# Shaping a nanobody against cytochrome b-c1 complex subunit 7

The target is subunit 7 of the cytochrome b-c1 complex, part of the mitochondrial respiratory chain in flowering plants. The site spans several helices and nearby loops, mixing charged side chains, especially arginines, with nonpolar patches.

Target sequence: MASLLKAFIDPKKNFLARMHMKAISTRLRRYGLRYDDLYDQYYSMDIKEAMNRLPREVVDARNQRLKRAMDLSMKHEYLPKDLQAVQTPFRGYLQDMLALG

Starting nanobody (VHH): EVQLVESGGGLVQPGGSLRLSCAASGFSISTYPMGWFRQAPGQEREFVAWINPYDGETYYSDSAKGRFTISRDNAKNTVYLQMNSLKPEDTGVYFCAKKDDDYNDYPPEYSWGQGTQVTVSS

This is the structural model for those sequences.
């Protein structure tokens, strides 16, 4: 289970952007993650600056999703299916800030 | 003002079908996750079906899978739940839900309709 979370954050998983969107959505939902949660502020200065502009509530929510995902991965569990269904893995919060520039 | 108005409930015999409608106003259903929950007396609301606007994916509870179909008509701003092969355990009040989406899900925040009663009785 740790390898699945690792697969989402590995920079060499660029071919995942070419995978069927449903498969990516399913994996993110299992751990309660959004695609934008996978960006690391150390990837580039643009990401670091975008992270610094986020409202506190957005940062806190991101951190809590990451903490929950790590806990699920350590337990070898997924979110309950009703919570998986209501996730919004492609609702961005960081890409909008990158566009503002 | 966000409003969700459910309709289409009623009394039906086991094995029958119903189609629920949720007319939405005050927002576009094309931009928000929408779904259906149900509640039997004395029970907590339980998830039934969900549709994600970003990829059009649909999700079902184990009890609904294979029998229920969620769909939407963006031009009418309406979400539907087609319920087939109904069973007495499907009895309850069915609520349309809109996920209030700038938040995480601890807990999820929803806007709800008033509900429509579905009764499956022999």
């Amino acid at each position: 289970m740790a390898s699945l979370l690792k697969a989402f954050i590995d920079p060499k998983k660029n071919f995942l952007a070419r995978m069927h969107m449903k498969a990516i959505s399913t994996r993110l939902r299992r751990y309660g993650l959004r695609y934008d949660d996978l960006y690391d502020q150390y990837y580039s200065m643009d990401i670091k600056e975008a992270m610094n502009r986020l409202p506190r509530e957005v940062v806190d929510a991101r951190n809590q999703r990451l903490k929950r995902a790590m806990d699920l991965s350590m337990k070898h569990e997924y979110l309950p299916k009703d919570l998986q269904a209501v996730q919004t893995p492609f609702r961005g919060y960081l890409q909008d800030m990158l566009a503002l520039g | 003002e966000v409003q969700l108005v459910e309709s289409g409930g009623g009394l039906v015999q086991p094995g029958g079908s119903l189609r629920l409608s949720c007319a939405a106003s005050g927002f576009s259903i094309s931009t928000y996750p929408m779904g259906w929950f149900r509640q039997a007396p004395g029970q907590e609301r339980e998830f039934v079906a969900w549709i994600n606007p970003y990829d059009g994916e649909t999700y079902y509870s184990d009890s609904a899978k294979g029998r229920f179909t969620i769909s939407r008509d963006n031009a009418k701003n309406t979400v539907y739940l087609q319920m087939n092969s109904l069973k007495p355990e499907d009895t309850g009040v069915y609520f349309c839900a809109k996920k209030d989406d700038d938040y995480n899900d601890y807990p999820p925040e929803y806007s709800w309709g008033q509900g429509t009663q579905v009764t499956v009785s022999s």

Every structure and outcome here comes from computer prediction, not laboratory measurement. Numbering is sequential along each chain and follows no antibody scheme. All mutations are in the binder, and each variant is built from and compared with the current lead, the best design so far.

## N52Y

Would N52Y tighten or loosen the predicted grip on the target? Loosen it. N52 in CDR2 only grazes target R29, Q87, T88 and P89, and with tyrosine there the binder cannot be placed reliably. The ring may be too large for the space.

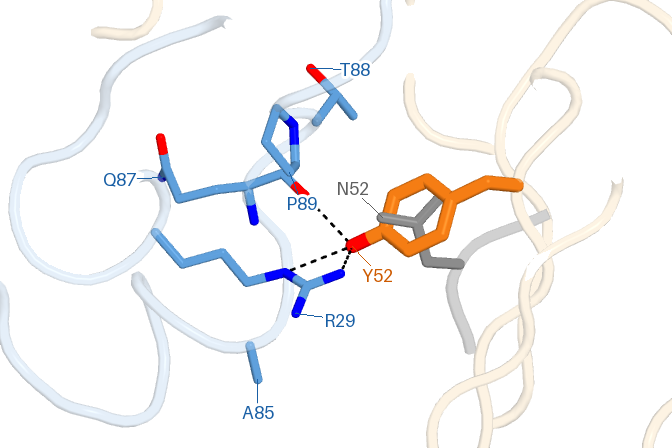
N52Y near target R29, Q87, T88 and P89, with the old side chain gray, the new one orange and target residues blue. In every panel, a dashed line is a polar contact in that particular model; some don't hold up in repeat predictions, and the text doesn't count them.

## Y59L

Would Y59L be a step backward for this binder? Yes, predicted binding worsens. Y59 in CDR2 hydrogen-bonds to target R29 and rests against R29 and A85, whereas the variant has no dependable pose. Leucine lacks both the hydroxyl and the flat ring, and either loss could matter.

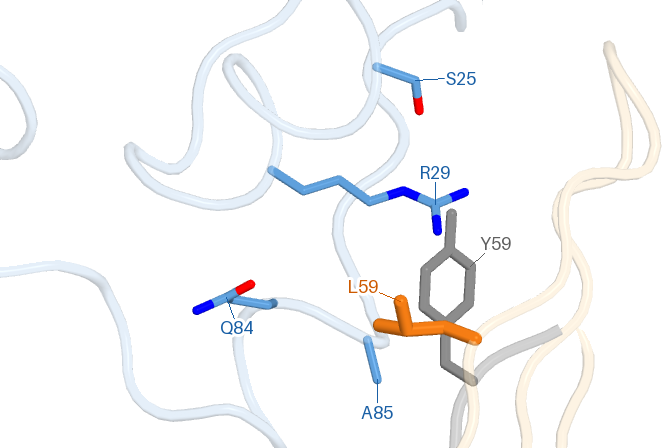
Y59L beside target S25, R29 and A85.

## Y59W, D102E, N104D and Y106L

How does the variant with Y59W, D102E, N104D and Y106L stack up against the current lead? Far ahead in predicted binding, so all four mutations are carried forward.

W59 gives up the hydrogen bond to target R29 but spreads its larger ring over K22 and T26 as well as R29 and A85. In CDR3, E102 keeps the salt bridge to target R91 and adds backbone hydrogen bonds to R34 and R91, though it approaches the target's like-charged E57.

Where N104 leaned on target A61, D104 forms a salt bridge with R34, hydrogen-bonds with R68 and T88, and nestles against Q87 and T88. L106 exchanges target Q64 for R68 and L83. Better charge pairing and broader packing plausibly both help, but no single mutation can take the credit.

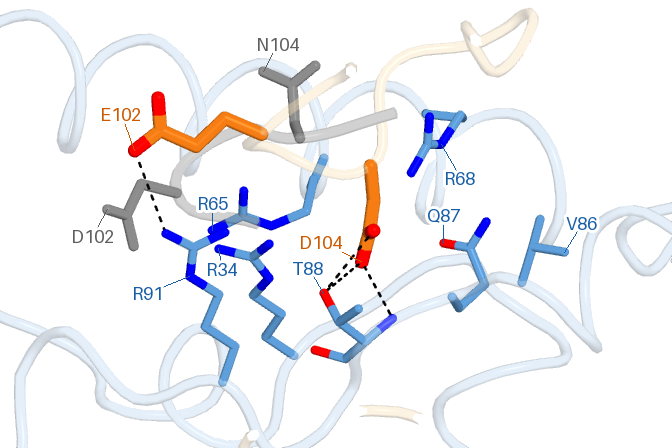
N104D and D102E among target R34, R68, T88 and R91.

## N52Q, E57D, Y103M and L106F

With N52Q, E57D, Y103M and L106F, would you expect a stronger or weaker binder? Much weaker, by prediction. In the current lead, N52 hydrogen-bonds to the target's Q87 backbone, and binder E57 pairs with target R29. Y103 hydrogen-bonds to target E57, while L106 lies against target R68 and L83. The variant yields no trustworthy pose, leaving the cause unresolved.

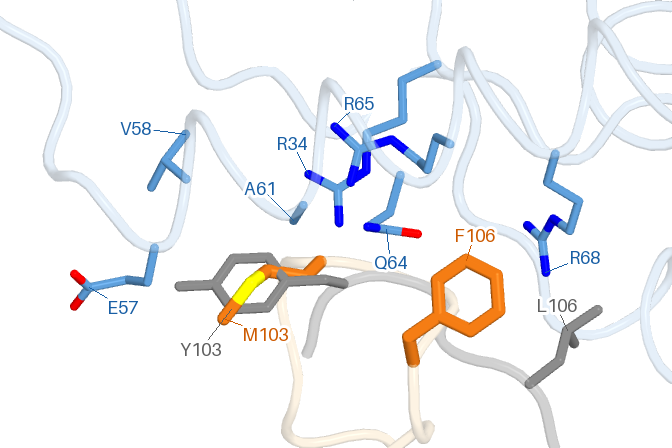
Y103M and L106F near target E57, A61, R65 and R68.

## W50S

If we swap in W50S, does the binder hold on any differently? Not really: predicted binding is about the same, and W50 stays. This CDR2 tryptophan touches target V86, whereas serine hydrogen-bonds to the backbone of target A85. One interaction may compensate for the other.

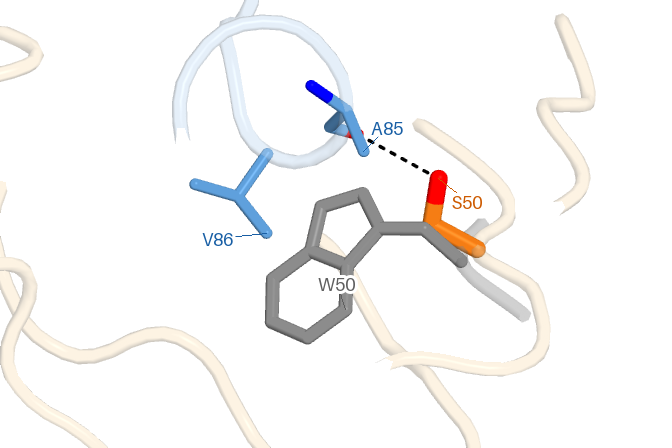
W50S beside target A85 and V86.

## Y54F, D55G, T58I and W59Y

Would Y54F, D55G, T58I and W59Y tighten or loosen the modelled grip? Loosen it greatly. In the current lead, these CDR2 residues cover target K22, T26, R29, A85, T88, F90 and R91. No reliable pose emerges afterward. Removing the Y54 hydroxyl, making the loop more flexible with glycine and shrinking the ring at 59 could each contribute.

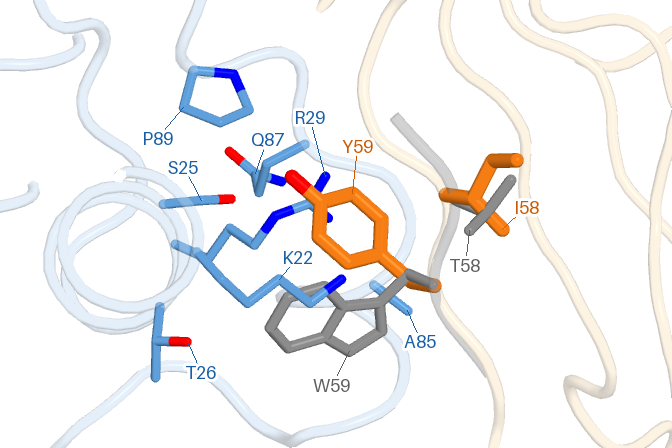
W59Y and T58I laid onto the earlier design's pose, near target K22, T26, R29 and A85.

## E57D, Y103L, P108K and Y110G

Would E57D, Y103L, P108K and Y110G be a step backward? Yes, predicted binding worsens sharply. Binder E57 reaches target S25 and R29, Y103 meets target E57 and A61, and P108 sits on target L83 and V86, with Y110 just brushing V86. The variant's placement is uncertain. Lysine seems ill suited to that nonpolar patch, although the other mutations may share the blame.

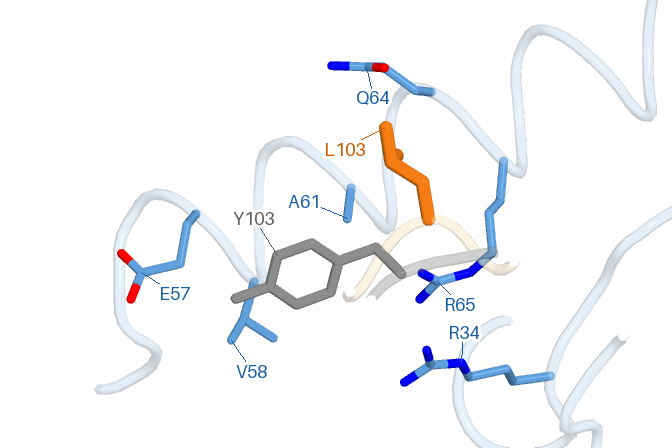
Y103L near target E57, V58, A61 and R65.

## D104G

How does D104G compare with the current lead on predicted binding? Far behind it. Glycine removes the carboxylate that pairs with target R34 and can accept hydrogen bonds from T88, and no convincing pose remains. This lone mutation suggests that D104 is an anchor, though added backbone flexibility may also hurt.

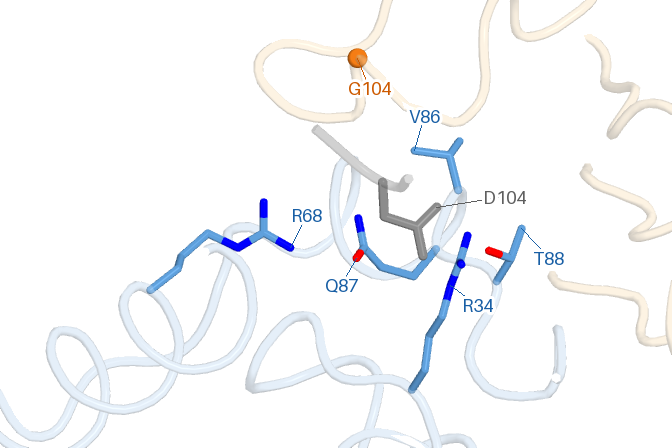
D104G laid onto the earlier design's pose, near target R34, R68, Q87 and T88.

## P108F

If P108F were made, would you call the result stronger or weaker? Much weaker, as computed. P108 in CDR3 fits against target L83 and V86, and the variant cannot be positioned with confidence. Being nonpolar is apparently not enough: proline's compact shape or its restraint on the loop may be what counts.

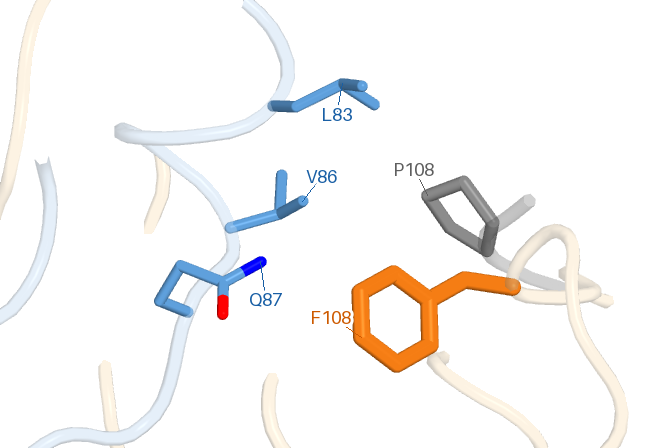
P108F laid onto the earlier design's pose, beside target L83, V86 and Q87.

## N52D

Does swapping in N52D change the binder's hold? Yes, it is predicted to hold on better, and this variant becomes the current lead. N52 hydrogen-bonds to the target's Q87 backbone and touches T88, while D52 instead forms a salt bridge with target R29. Aspartate adds a complementary charge without extra bulk, which probably explains the gain.

Its neighbours adjust too. Binder E57 releases target S25 and R29, and binder D55 picks up a hydrogen bond to S25. Binder F47 and W50 gain contact with target D82 and A85, respectively.

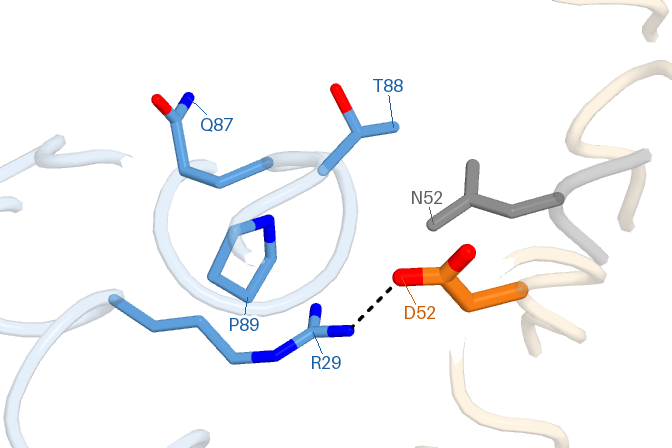
N52D beside target R29, Q87 and T88.

## I29V

Would I29V tighten or loosen the predicted grip? Neither, likely, so the binder keeps I29. Neither side chain makes steady contact with the target from this CDR1 position, which fits the lack of effect.

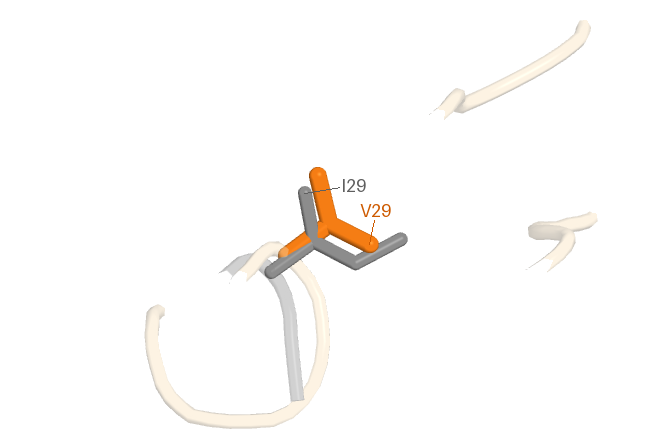
I29V, with no target residue close enough to be drawn.

## Y54D, E57Q, K99L and L106I

Would Y54D, E57Q, K99L and L106I set the binder back? Yes, predicted binding falls a long way. Y54 lies over target T88, F90 and R91, and binder E57 now pairs with target K22. K99 hydrogen-bonds to the target's V86 backbone, and L106 meets target R68 and L83. The mutations remove a ring, alter charges and reshape a nonpolar side chain, leaving no credible pose and no identifiable culprit.

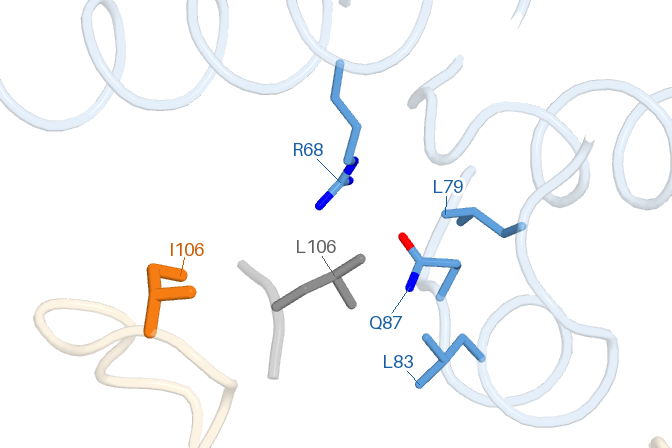
L106I laid onto the earlier design's pose, near target R68, L79 and L83.

## Y54F, D55Q, Y103L and D105W

How does the variant with Y54F, D55Q, Y103L and D105W measure up? It trails the current lead badly in predicted binding.

F54 still touches target F90 and R91 but loses T88 and the hydrogen bond to R91. Q55 keeps target F90 while giving up the S25 hydrogen bond and R29 salt bridge. L103 only skims target A61, where tyrosine engaged target E57, V58, A61 and R65. W105 gains contact with target A61, Q64 and R68, where aspartate hardly reached R68. That gain apparently cannot offset the losses.

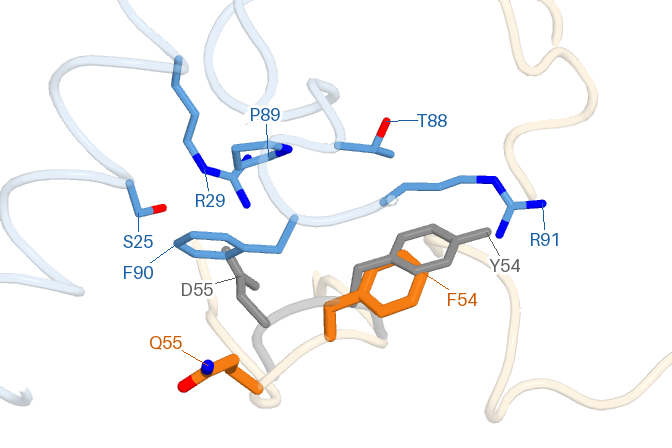
Y54F and D55Q near target S25, R29, F90 and R91.

## D52Q

Would D52Q make a stronger or weaker binder? A far weaker one, the prediction says. Q52 trades the salt bridge with target R29 for a hydrogen bond to the Q87 backbone. Nearby, Y54 loses its packing against target T88 and F90 and its hydrogen bond to R91. Binder E57 pairs with R29 again, without rescuing the design. Both lost charge and extra length may be responsible.

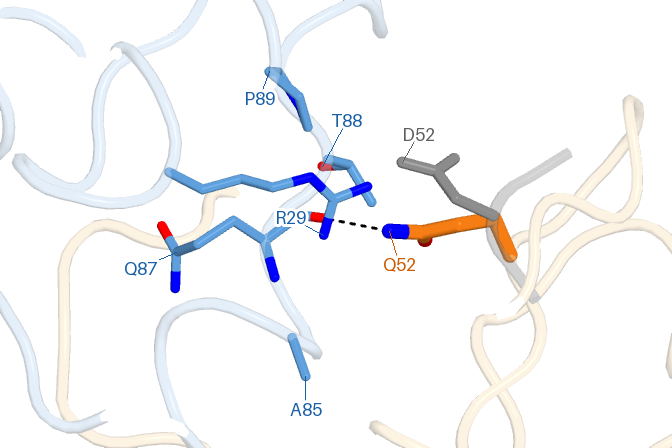
D52Q beside target R29, Q87 and T88.

## D55S, K99E, Y103F and Y110W

If we introduce D55S, K99E, Y103F and Y110W, does the hold change? Yes, the modelled hold weakens severely. Serine lacks the charge that D55 offers target R29, glutamate cannot replace K99 as a donor to the target's V86 backbone, and phenylalanine has no hydroxyl for target E57. W110 adds bulk where contact was marginal. With no secure pose, these remain possible explanations.

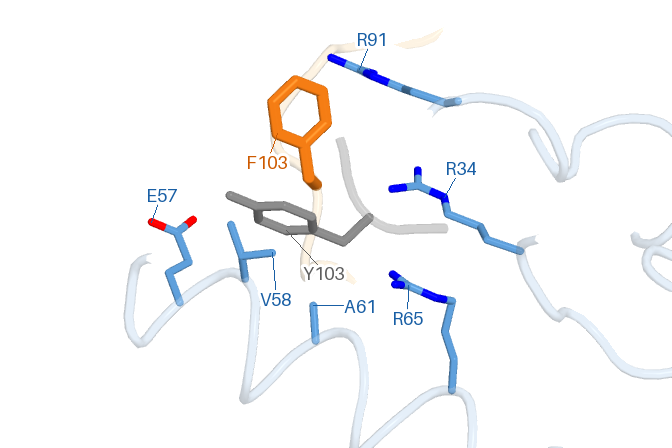
Y103F laid onto the earlier design's pose, near target E57, V58 and A61.

## D55W, W59N, K99T and L106W

Would D55W, W59N, K99T and L106W tighten or loosen the predicted grip? Loosen it considerably. Bulky rings replace D55, beside target S25, R29 and F90, and L106, beside target R68 and L83. Meanwhile, the broad face of W59 and the long reach of K99 disappear. The binder finds no clear placement, perhaps through crowding in some spots and gaps in others.

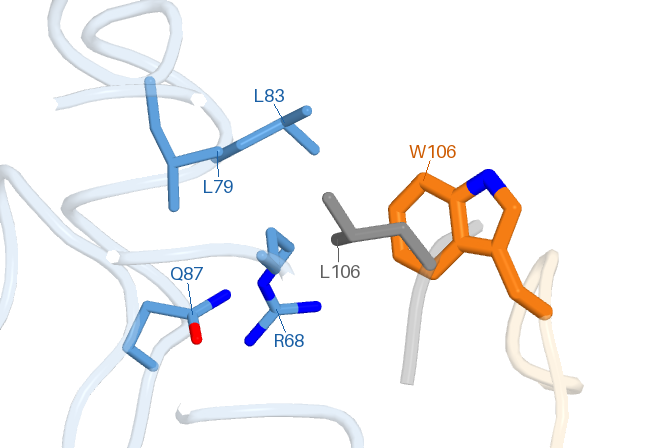
L106W laid onto the earlier design's pose, near target R68, L79 and L83.

## The final design

The best design is the N52D variant, which also carries Y59W, D102E, N104D and Y106L. Its predicted binding is far better than that of the starting nanobody, with moderate confidence in the modelled interface.

Final sequence: EVQLVESGGGLVQPGGSLRLSCAASGFSISTYPMGWFRQAPGQEREFVAWIDPYDGETWYSDSAKGRFTISRDNAKNTVYLQMNSLKPEDTGVYFCAKKDDEYDDLPPEYSWGQGTQVTVSS

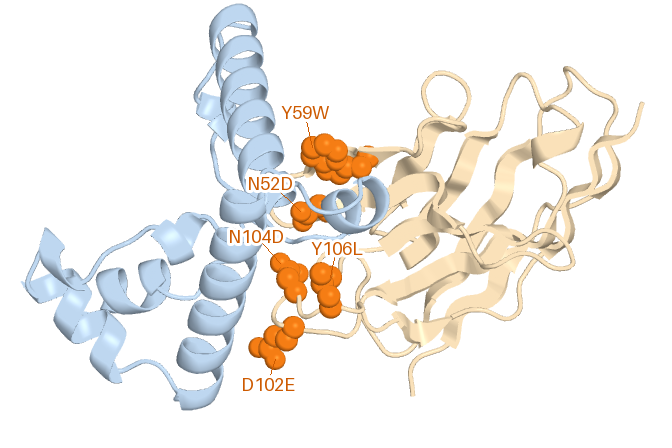
The final complex, with the target pale blue, the binder pale orange and side chains that differ from the start as orange spheres.

## What this target wants

The predictions favor acidic side chains facing the target's arginines. Single mutations support binder D52 against R29 and binder D104 against R34. Binder D55, E57 and E102 also pair with target R29, R91 and K22, respectively, although their individual value is untested.

Around these charges, the favored design places aromatic residues: W59 across target K22, T26, R29 and A85, and Y54 and Y103 hydrogen-bonding to target R91 and E57. Nonpolar L106 and compact P108 cover the patch around target L83, while K99 donates a hydrogen bond to the target's V86 backbone. Much of this evidence comes from combined mutations. Binder positions 29 and 50 tolerate the replacements tried.

The predictions argue against larger side chains at binder position 52, leucine at 59, glycine at 104 and phenylalanine at 108, and against disturbing several established contacts at once.